The starting design is a nanobody that sits against the strands of an Hsp20/alpha crystallin family protein from Bacillus sp. B1-b2, with its CDR3 reaching a helical patch. Every structure and binding effect described here is computed, not measured.

The target, possibly one domain of a longer protein: MVNDHFHLIEKWLQNQSLDPLTSLLDITEFRIDLYESEQEYFIEVLLPSSTENIFLLVEDKTLHIQINTNLNNILEEKNRSILFPIDICNKVLKTDYPRSILEISISKNKYLPTHQNSWQIKC

The starting nanobody, numbered sequentially along its chain: QVQLVESGGGLVRTGGSLRLSCAASGSISSSTWFKWYRQAPGLQREWIATIFSSDLTIYASSVEGRFTGSRENEETVYLYLNNLEPEDTAVYYCEVYNPRTYERYWGQGTQVTVSS

Predicted structure:
Amino acid sequence: MVNDHFHLIEKWLQNQSLDPLTSLLDITEFRIDLYESEQEYFIEVLLPSSTENIFLLVEDKTLHIQINTNLNNILEEKNRSILFPIDICNKVLKTDYPRSILEISISKNKYLPTHQNSWQIKC
Amino acid sequence: QVQLVESGGGLVRTGGSLRLSCAASGSISSSTWFKWYRQAPGLQREWIATIFSSDLTIYASSVEGRFTGSRENEETVYLYLNNLEPEDTAVYYCEVYNPRTYERYWGQGTQVTVSS
């Protein structure tokens, strides 16, 4: 019997959206939206306009996102961690920051040519 | 339950240096991060550094280049404060943060006072 890839995607997305802690974290930290294709995971991060720095760290199945804000010299730090169904270490990770939204894509199948587990984006 | 003790604060002149320590005890996960914050009188607490479970440390822009964090082991971290200015006067707090559970534990803080 072969596991249905789409069945696993549906379960993972449902668990993320129905978790009460996820709803609280959207308020206390920052909002994220999760999407998935056959080949990639996509994460959209809604960023405050006061964002100065974004730090990404991959550990095993987990993506950690820290954002740092500076509003009128009040420095704050916000965090979200996303648990994925598979190990994402050394998978191709790309970022795009077109406006107030950080777009992150993580390949399910393609690996980085060199080991990299952290990214920093200064705004 | 985790208990934290900060130490190393004190009175120092402008341009001086201090080393702060944070020692954690109790149920510490190997994936735990240490964070440094400070709170000046009448102001909100501000984040100043995160020491990840790896050797990586990141800093707030206000202290980058002057402050250096390091991890000795899973339970002990340091914050080296250099080129101190009166505006650095604050109670400095250590936090242990579990990025998987979002649990946070704080110490009582250590006072740093920078005189002109």

In CDR2, Phe52, Leu56 and Ile58 gather around the target's Phe55, while Thr50 and Ser53 hydrogen-bond to its Gln66 and Glu59. The target's Glu77 receives a salt bridge from Lys35 of CDR1, a hydrogen bond from framework Tyr37 and packing from Trp47. The binder's Trp33 and Pro99 rest on the target's His64. From CDR3, Tyr97 lies against the target's Asn79, and Tyr102 against its Leu25 and Arg80. Each round is compared with the incumbent, the best design so far.

The opening round, Y102E, gives a far poorer predicted binder. Besides its packing, the tyrosine hydrogen-bonds to the backbone of the target's Ser81; with glutamate, the nanobody has no reliable placement. A charge probably suits the greasy surface of Leu25 badly, especially with the target's Glu29 nearby.

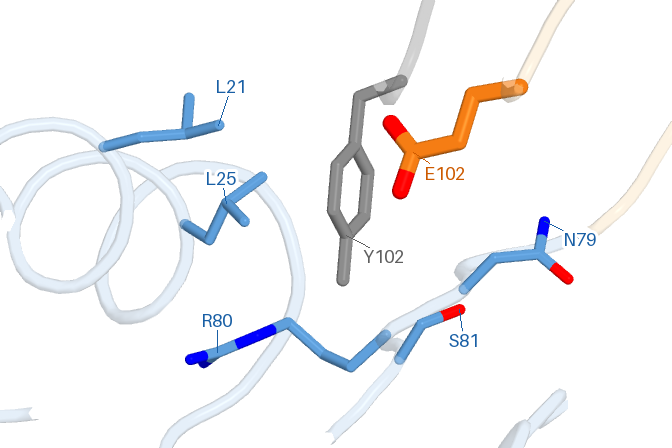
Y102E near the target's Leu21, Leu25 and Arg80, with the old side chain gray, the new one orange and target residues blue. Here and below, any dashes link polar atoms that lie close in one sampled model; some don't hold up in repeat predictions, and the text doesn't count them.

Y102N is predicted to weaken binding. Asparagine still touches the target's Leu25 and hydrogen-bonds to its Glu29, and the binder's Lys35 gains a bond to Asn79. However, the Arg80 packing goes, as do the bonds from binder positions 99 and 102 to the target's Ser81. The small amide seems an incomplete substitute for the ring.

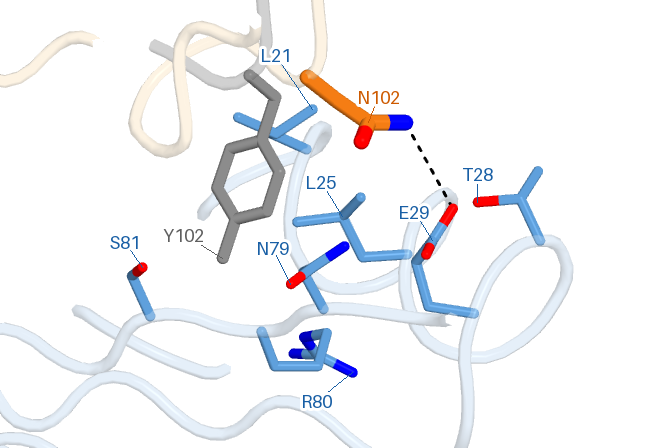
Y102N with the target's Leu25, Glu29, Arg80 and Ser81.

L56G, in CDR2, underperforms in silico. Leucine rests on the target's Phe55, whereas glycine makes no lasting contact, and the binder's Pro99 loses its bond to Ser81. New packing elsewhere, on the target's Gln66 and Leu21, apparently cannot repay the lost hydrophobic cover.

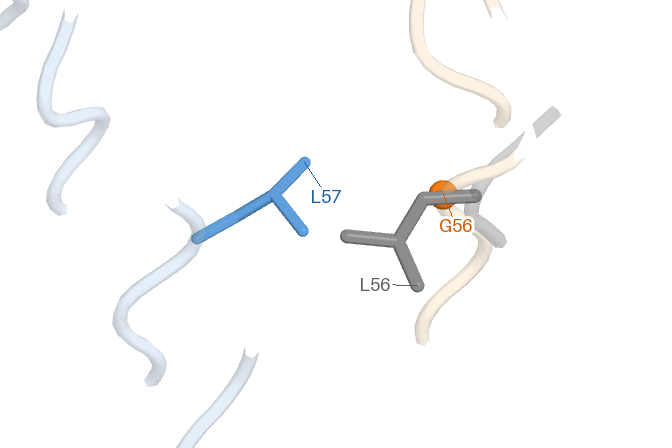
L56G near the target's Leu57, with the old binder laid onto the new pose.

Pairing K35I with Y102N is predicted to be harmful. The substitutions remove both the salt bridge to the target's Glu77 and the ring on its Leu25, and no dependable pose emerges. Y102N alone keeps a pose, which suggests that the lysine helps position the nanobody.

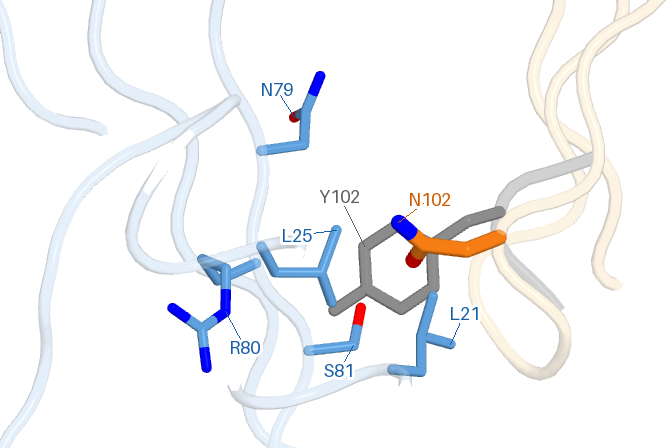
The Y102N half of the pair, with the target's Leu25, Arg80 and Ser81.

R104K is predicted to be harmless, though no improvement. This CDR3 arginine only grazes the target's Glu29, Glu77 and Asn79, and lysine has no steady partner, so there seems little to lose.

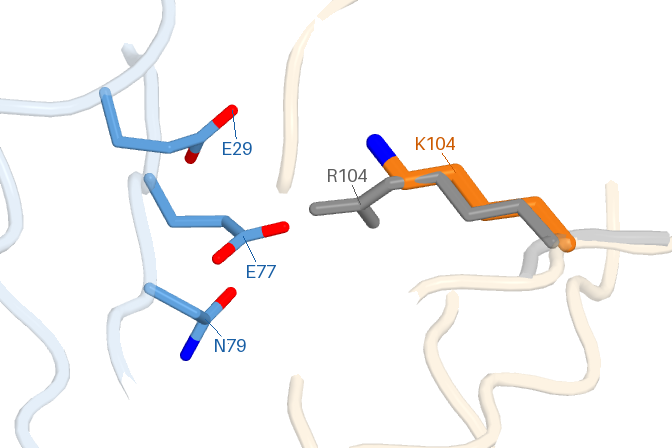
R104K with the target's Glu29, Glu77 and Asn79.

With K35T, the nanobody is expected to be a much weaker binder. Threonine is short and neutral, so it cannot reproduce lysine's salt bridge to the target's Glu77, and the pose becomes uncertain. Made alone, this substitution points to the charge pair as an anchor.

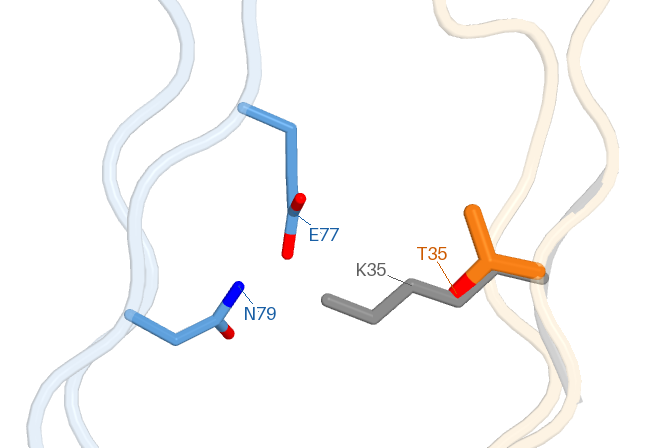
K35T near the target's Glu77 and Asn79, with the variant laid onto the earlier design's pose.

S53W together with Y102T underperforms badly in silico. A bulky tryptophan replaces the serine that bonds to the target's Glu59, and a small threonine replaces the ring on its Leu25. Either could upset the fit, and without a trustworthy pose their effects cannot be separated.

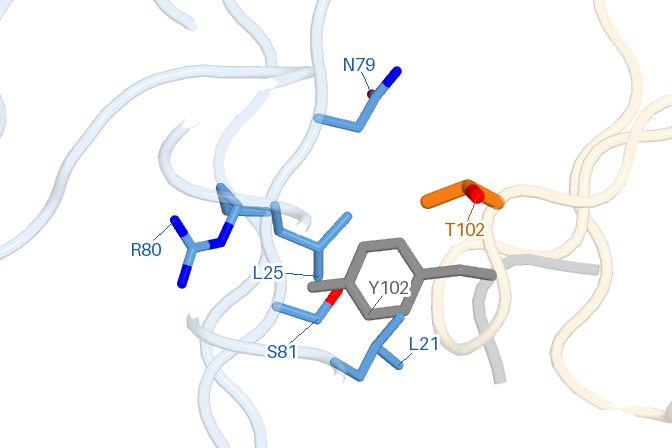
The Y102T substitution with the target's Leu25, Arg80 and Ser81.

The next round combines I58N with R100Y and yields a better predicted binder. Asn58 retains isoleucine's packing on the target's Phe55 and adds hydrogen bonds to its Asn53, Gln66 and Asn68, amides that suit another amide. In CDR3, where arginine has no stable contact, Tyr100 lies on the target's Thr62 and His64 and bonds to the histidine. The target's Glu77 also trades its bond with Tyr37 for bonds with Trp47 and Thr50. Both substitutions plausibly contribute, and both pass into the new incumbent.

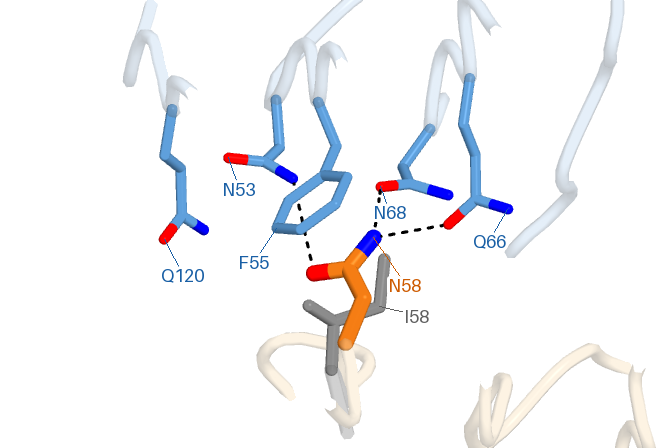
I58N among the target's Asn53, Phe55, Gln66 and Asn68.

N58D is predicted to weaken binding. Aspartate keeps the contacts with the target's Asn53, Gln66 and Phe55 but loses the bond to Asn68. The likely trouble is that a carboxylate cannot donate hydrogen bonds as an amide does, and is costlier to strip of water.

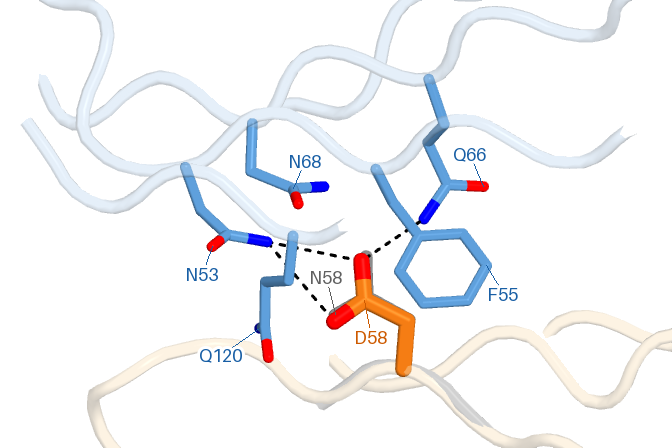
N58D with the target's Asn53, Phe55, Gln66 and Asn68.

Y100R with Y102D makes a far poorer predicted binder. The restored arginine merely brushes the target's Leu21 and Thr62, giving up His64. Aspartate keeps Leu25 but loses the target's Leu21, Arg80 and Ser81, and brings a negative charge close to its Glu29. The binder's Arg104 gains a salt bridge to that glutamate, seemingly too little to offset losing both rings.

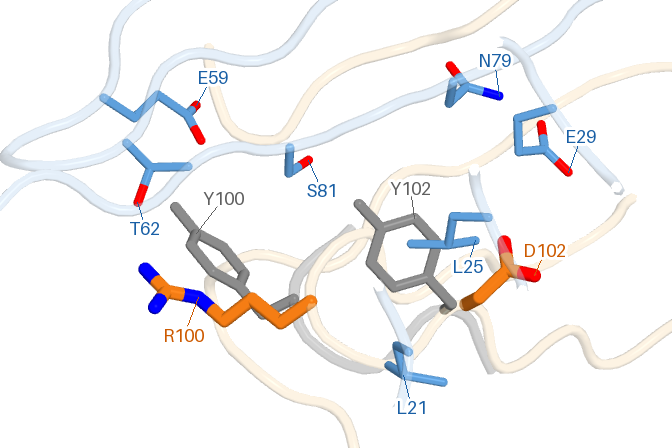
Y100R and Y102D with the target's Leu21, Leu25, Glu29 and Thr62.

Y102S also underperforms in silico. The incumbent's tyrosine spans the target's Leu21, Leu25 and Arg80 and bonds to the Ser81 backbone, while serine holds none of them. A hydroxyl is evidently not enough without the ring's reach and surface.

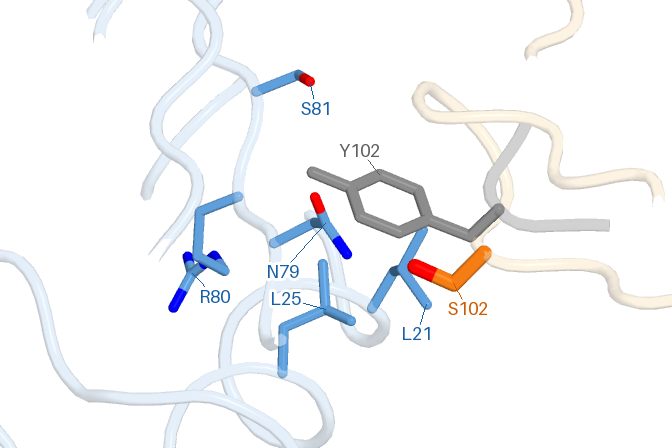
Y102S with the target's Leu21, Leu25, Arg80 and Ser81.

Together, F52L and Y100A are predicted to be very harmful. Leucine still meets the target's Phe55 and Leu57, but alanine abandons its Thr62 and His64, and framework Ser61 loses a bond to the target's Glu52. The missing tyrosine is the more visible loss, although a poorer fit of leucine could also matter.

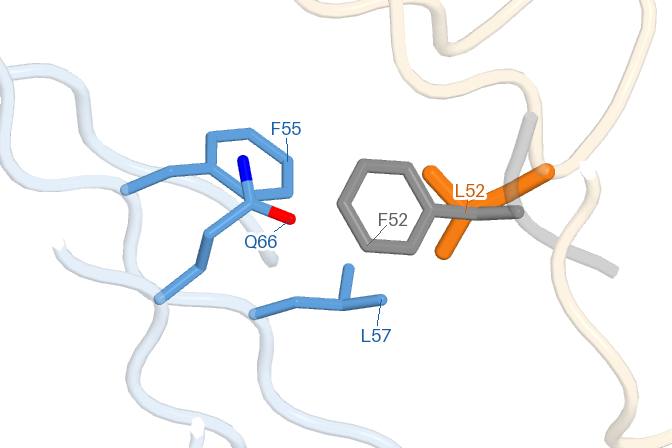
F52L with the target's Phe55, Leu57 and Gln66.

R104L leaves predicted binding about unchanged. Arginine's glancing contacts with the target's Glu29 and Asn79 vanish, and leucine adds nothing. Since lysine and leucine both pass, neither charge nor shape appears important here.

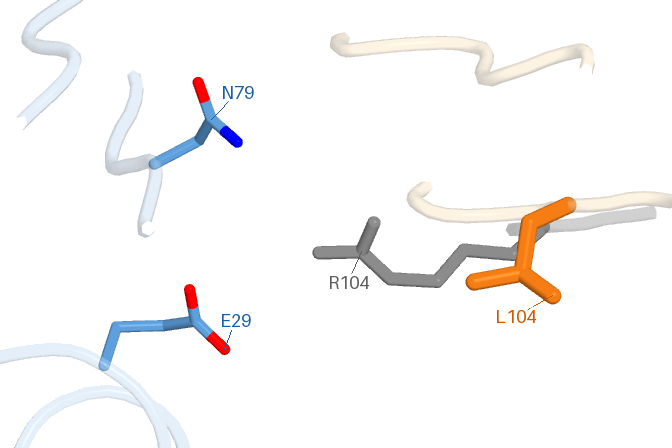
R104L near the target's Glu29 and Asn79.

Y97G outperforms the incumbent in silico and is carried forward. Glycine gives up tyrosine's packing on the target's Asn79, and the interface rearranges. The binder's Phe52 takes over from Trp33 on His64, Trp47 loses its Glu77 bond but packs on Gln66, and Glu46 leaves the target's Leu75. The backbone of the binder's Ser54 also gains a bond to Glu59. Removing the ring may let CDR2 settle more closely, an indirect benefit.

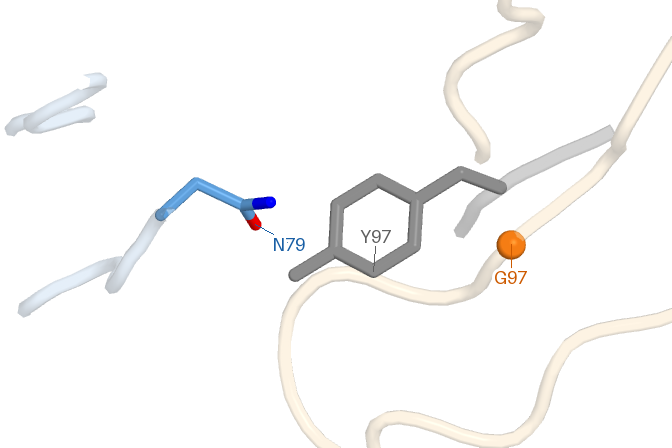
Y97G beside the target's Asn79.

L56I is predicted to strengthen binding and joins the incumbent. Leucine by now touches the target's Phe55 and Leu57, whereas isoleucine touches only Leu57, so the contacts do not explain the gain. Taken with the glycine result, it suggests a hydrophobic position where the branching of the side chain matters.

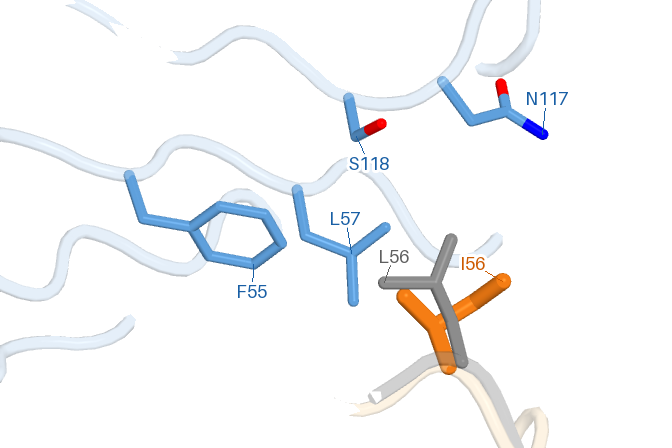
L56I with the target's Phe55 and Leu57.

F52P combined with Y102F is expected to be a far weaker binder, with no convincing pose. Proline removes the ring lying on the target's Phe55, Leu57 and His64, and may distort CDR2. Phenylalanine lacks the hydroxyl of Tyr102, a residue that now bonds to the target's Glu29 and Asn79 backbone. The pair cannot tell us whether that hydroxyl is needed.

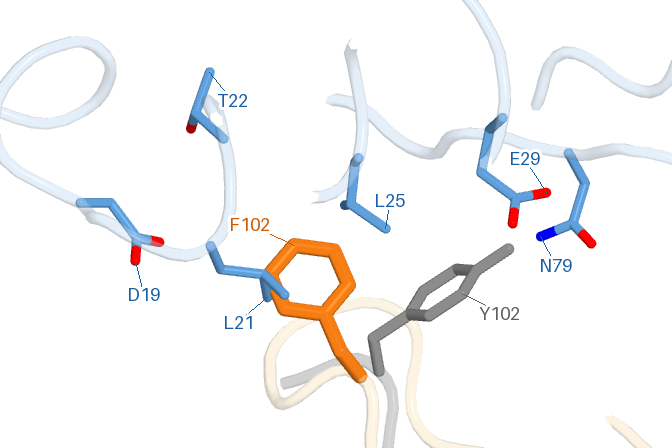
Y102F near the target's Leu21, Leu25, Glu29 and Asn79, with the variant laid onto the earlier design's pose.

F52Y is predicted to be harmless but brings no clear gain, so phenylalanine stays. Tyrosine covers the same target residues, Phe55, Leu57 and His64, and the binder's Tyr37 gains packing on Glu77. The ring appears to do the work, with the hydroxyl simply tolerated.

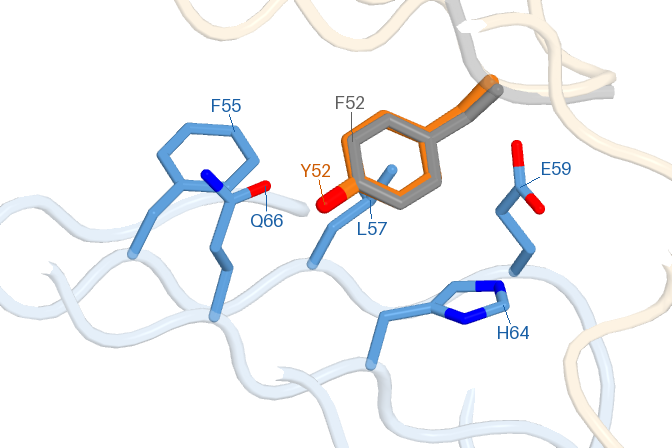
F52Y with the target's Phe55, Leu57 and His64.

T101W, in CDR3, gives a poorer predicted binder. Tryptophan only skims the target's Leu21, just as threonine does. The binder's Pro99 gains packing on Ser81, but its Tyr102 loses Leu25, so the added bulk probably displaces a useful neighbor while burying little itself.

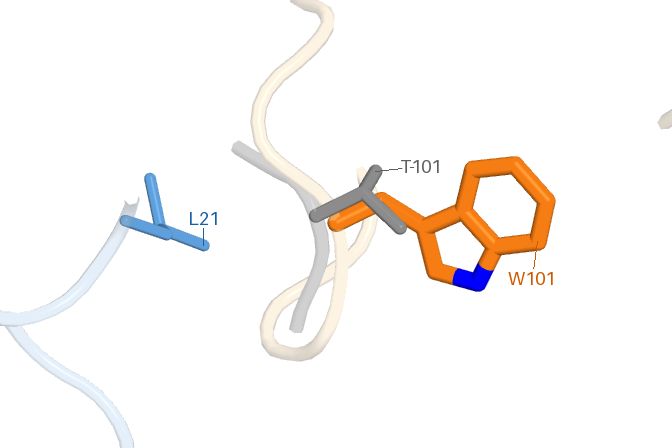
T101W beside the target's Leu21.

The best design overall carries L56I, I58N, Y97G and R100Y. It is a far better predicted binder than the start, and its interface is modelled with confidence.

Its sequence: QVQLVESGGGLVRTGGSLRLSCAASGSISSSTWFKWYRQAPGLQREWIATIFSSDITNYASSVEGRFTGSRENEETVYLYLNNLEPEDTAVYYCEVGNPYTYERYWGQGTQVTVSS

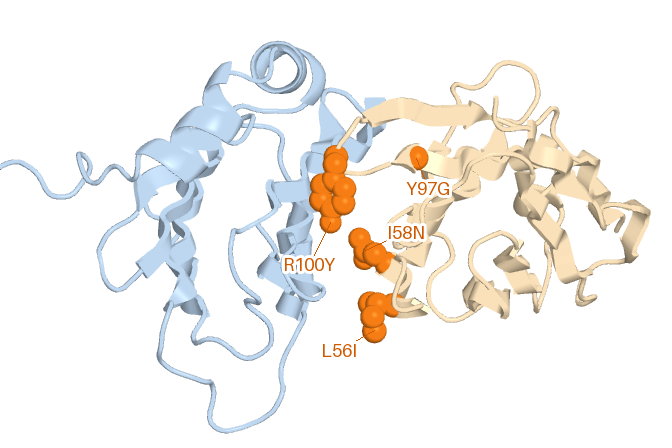
The whole final complex, with the target pale blue, the binder pale orange and side chains that differ from the start as orange spheres.

On the target's strands, the predictions favor hydrophobic cover for Phe55 and Leu57, supplied by phenylalanine or tyrosine at binder position 52 and isoleucine at 56. Position 58 prefers neutral asparagine to aspartate, although in the final model it keeps its Phe55 packing without the earlier hydrogen bonds. Around this patch, the target's acidic residues take complementary partners: Lys35 and Tyr37 for Glu77, and Ser53 and Ser54 for Glu59.

In CDR3, the predictions favor Tyr102, which ends up covering the target's helical Leu21 and Leu25 and bonding to its Glu29 and Asn79 backbone. Tyr100, finally resting on the target's Thr62 and Leu83, also looks useful, though it is never varied alone. Glycine is preferred to tyrosine at binder position 97, and 104 tolerates change. The things to avoid are acidic or small polar side chains at 102, aspartate at 58, glycine at 56, tryptophan at 101, and giving up the lysine at 35.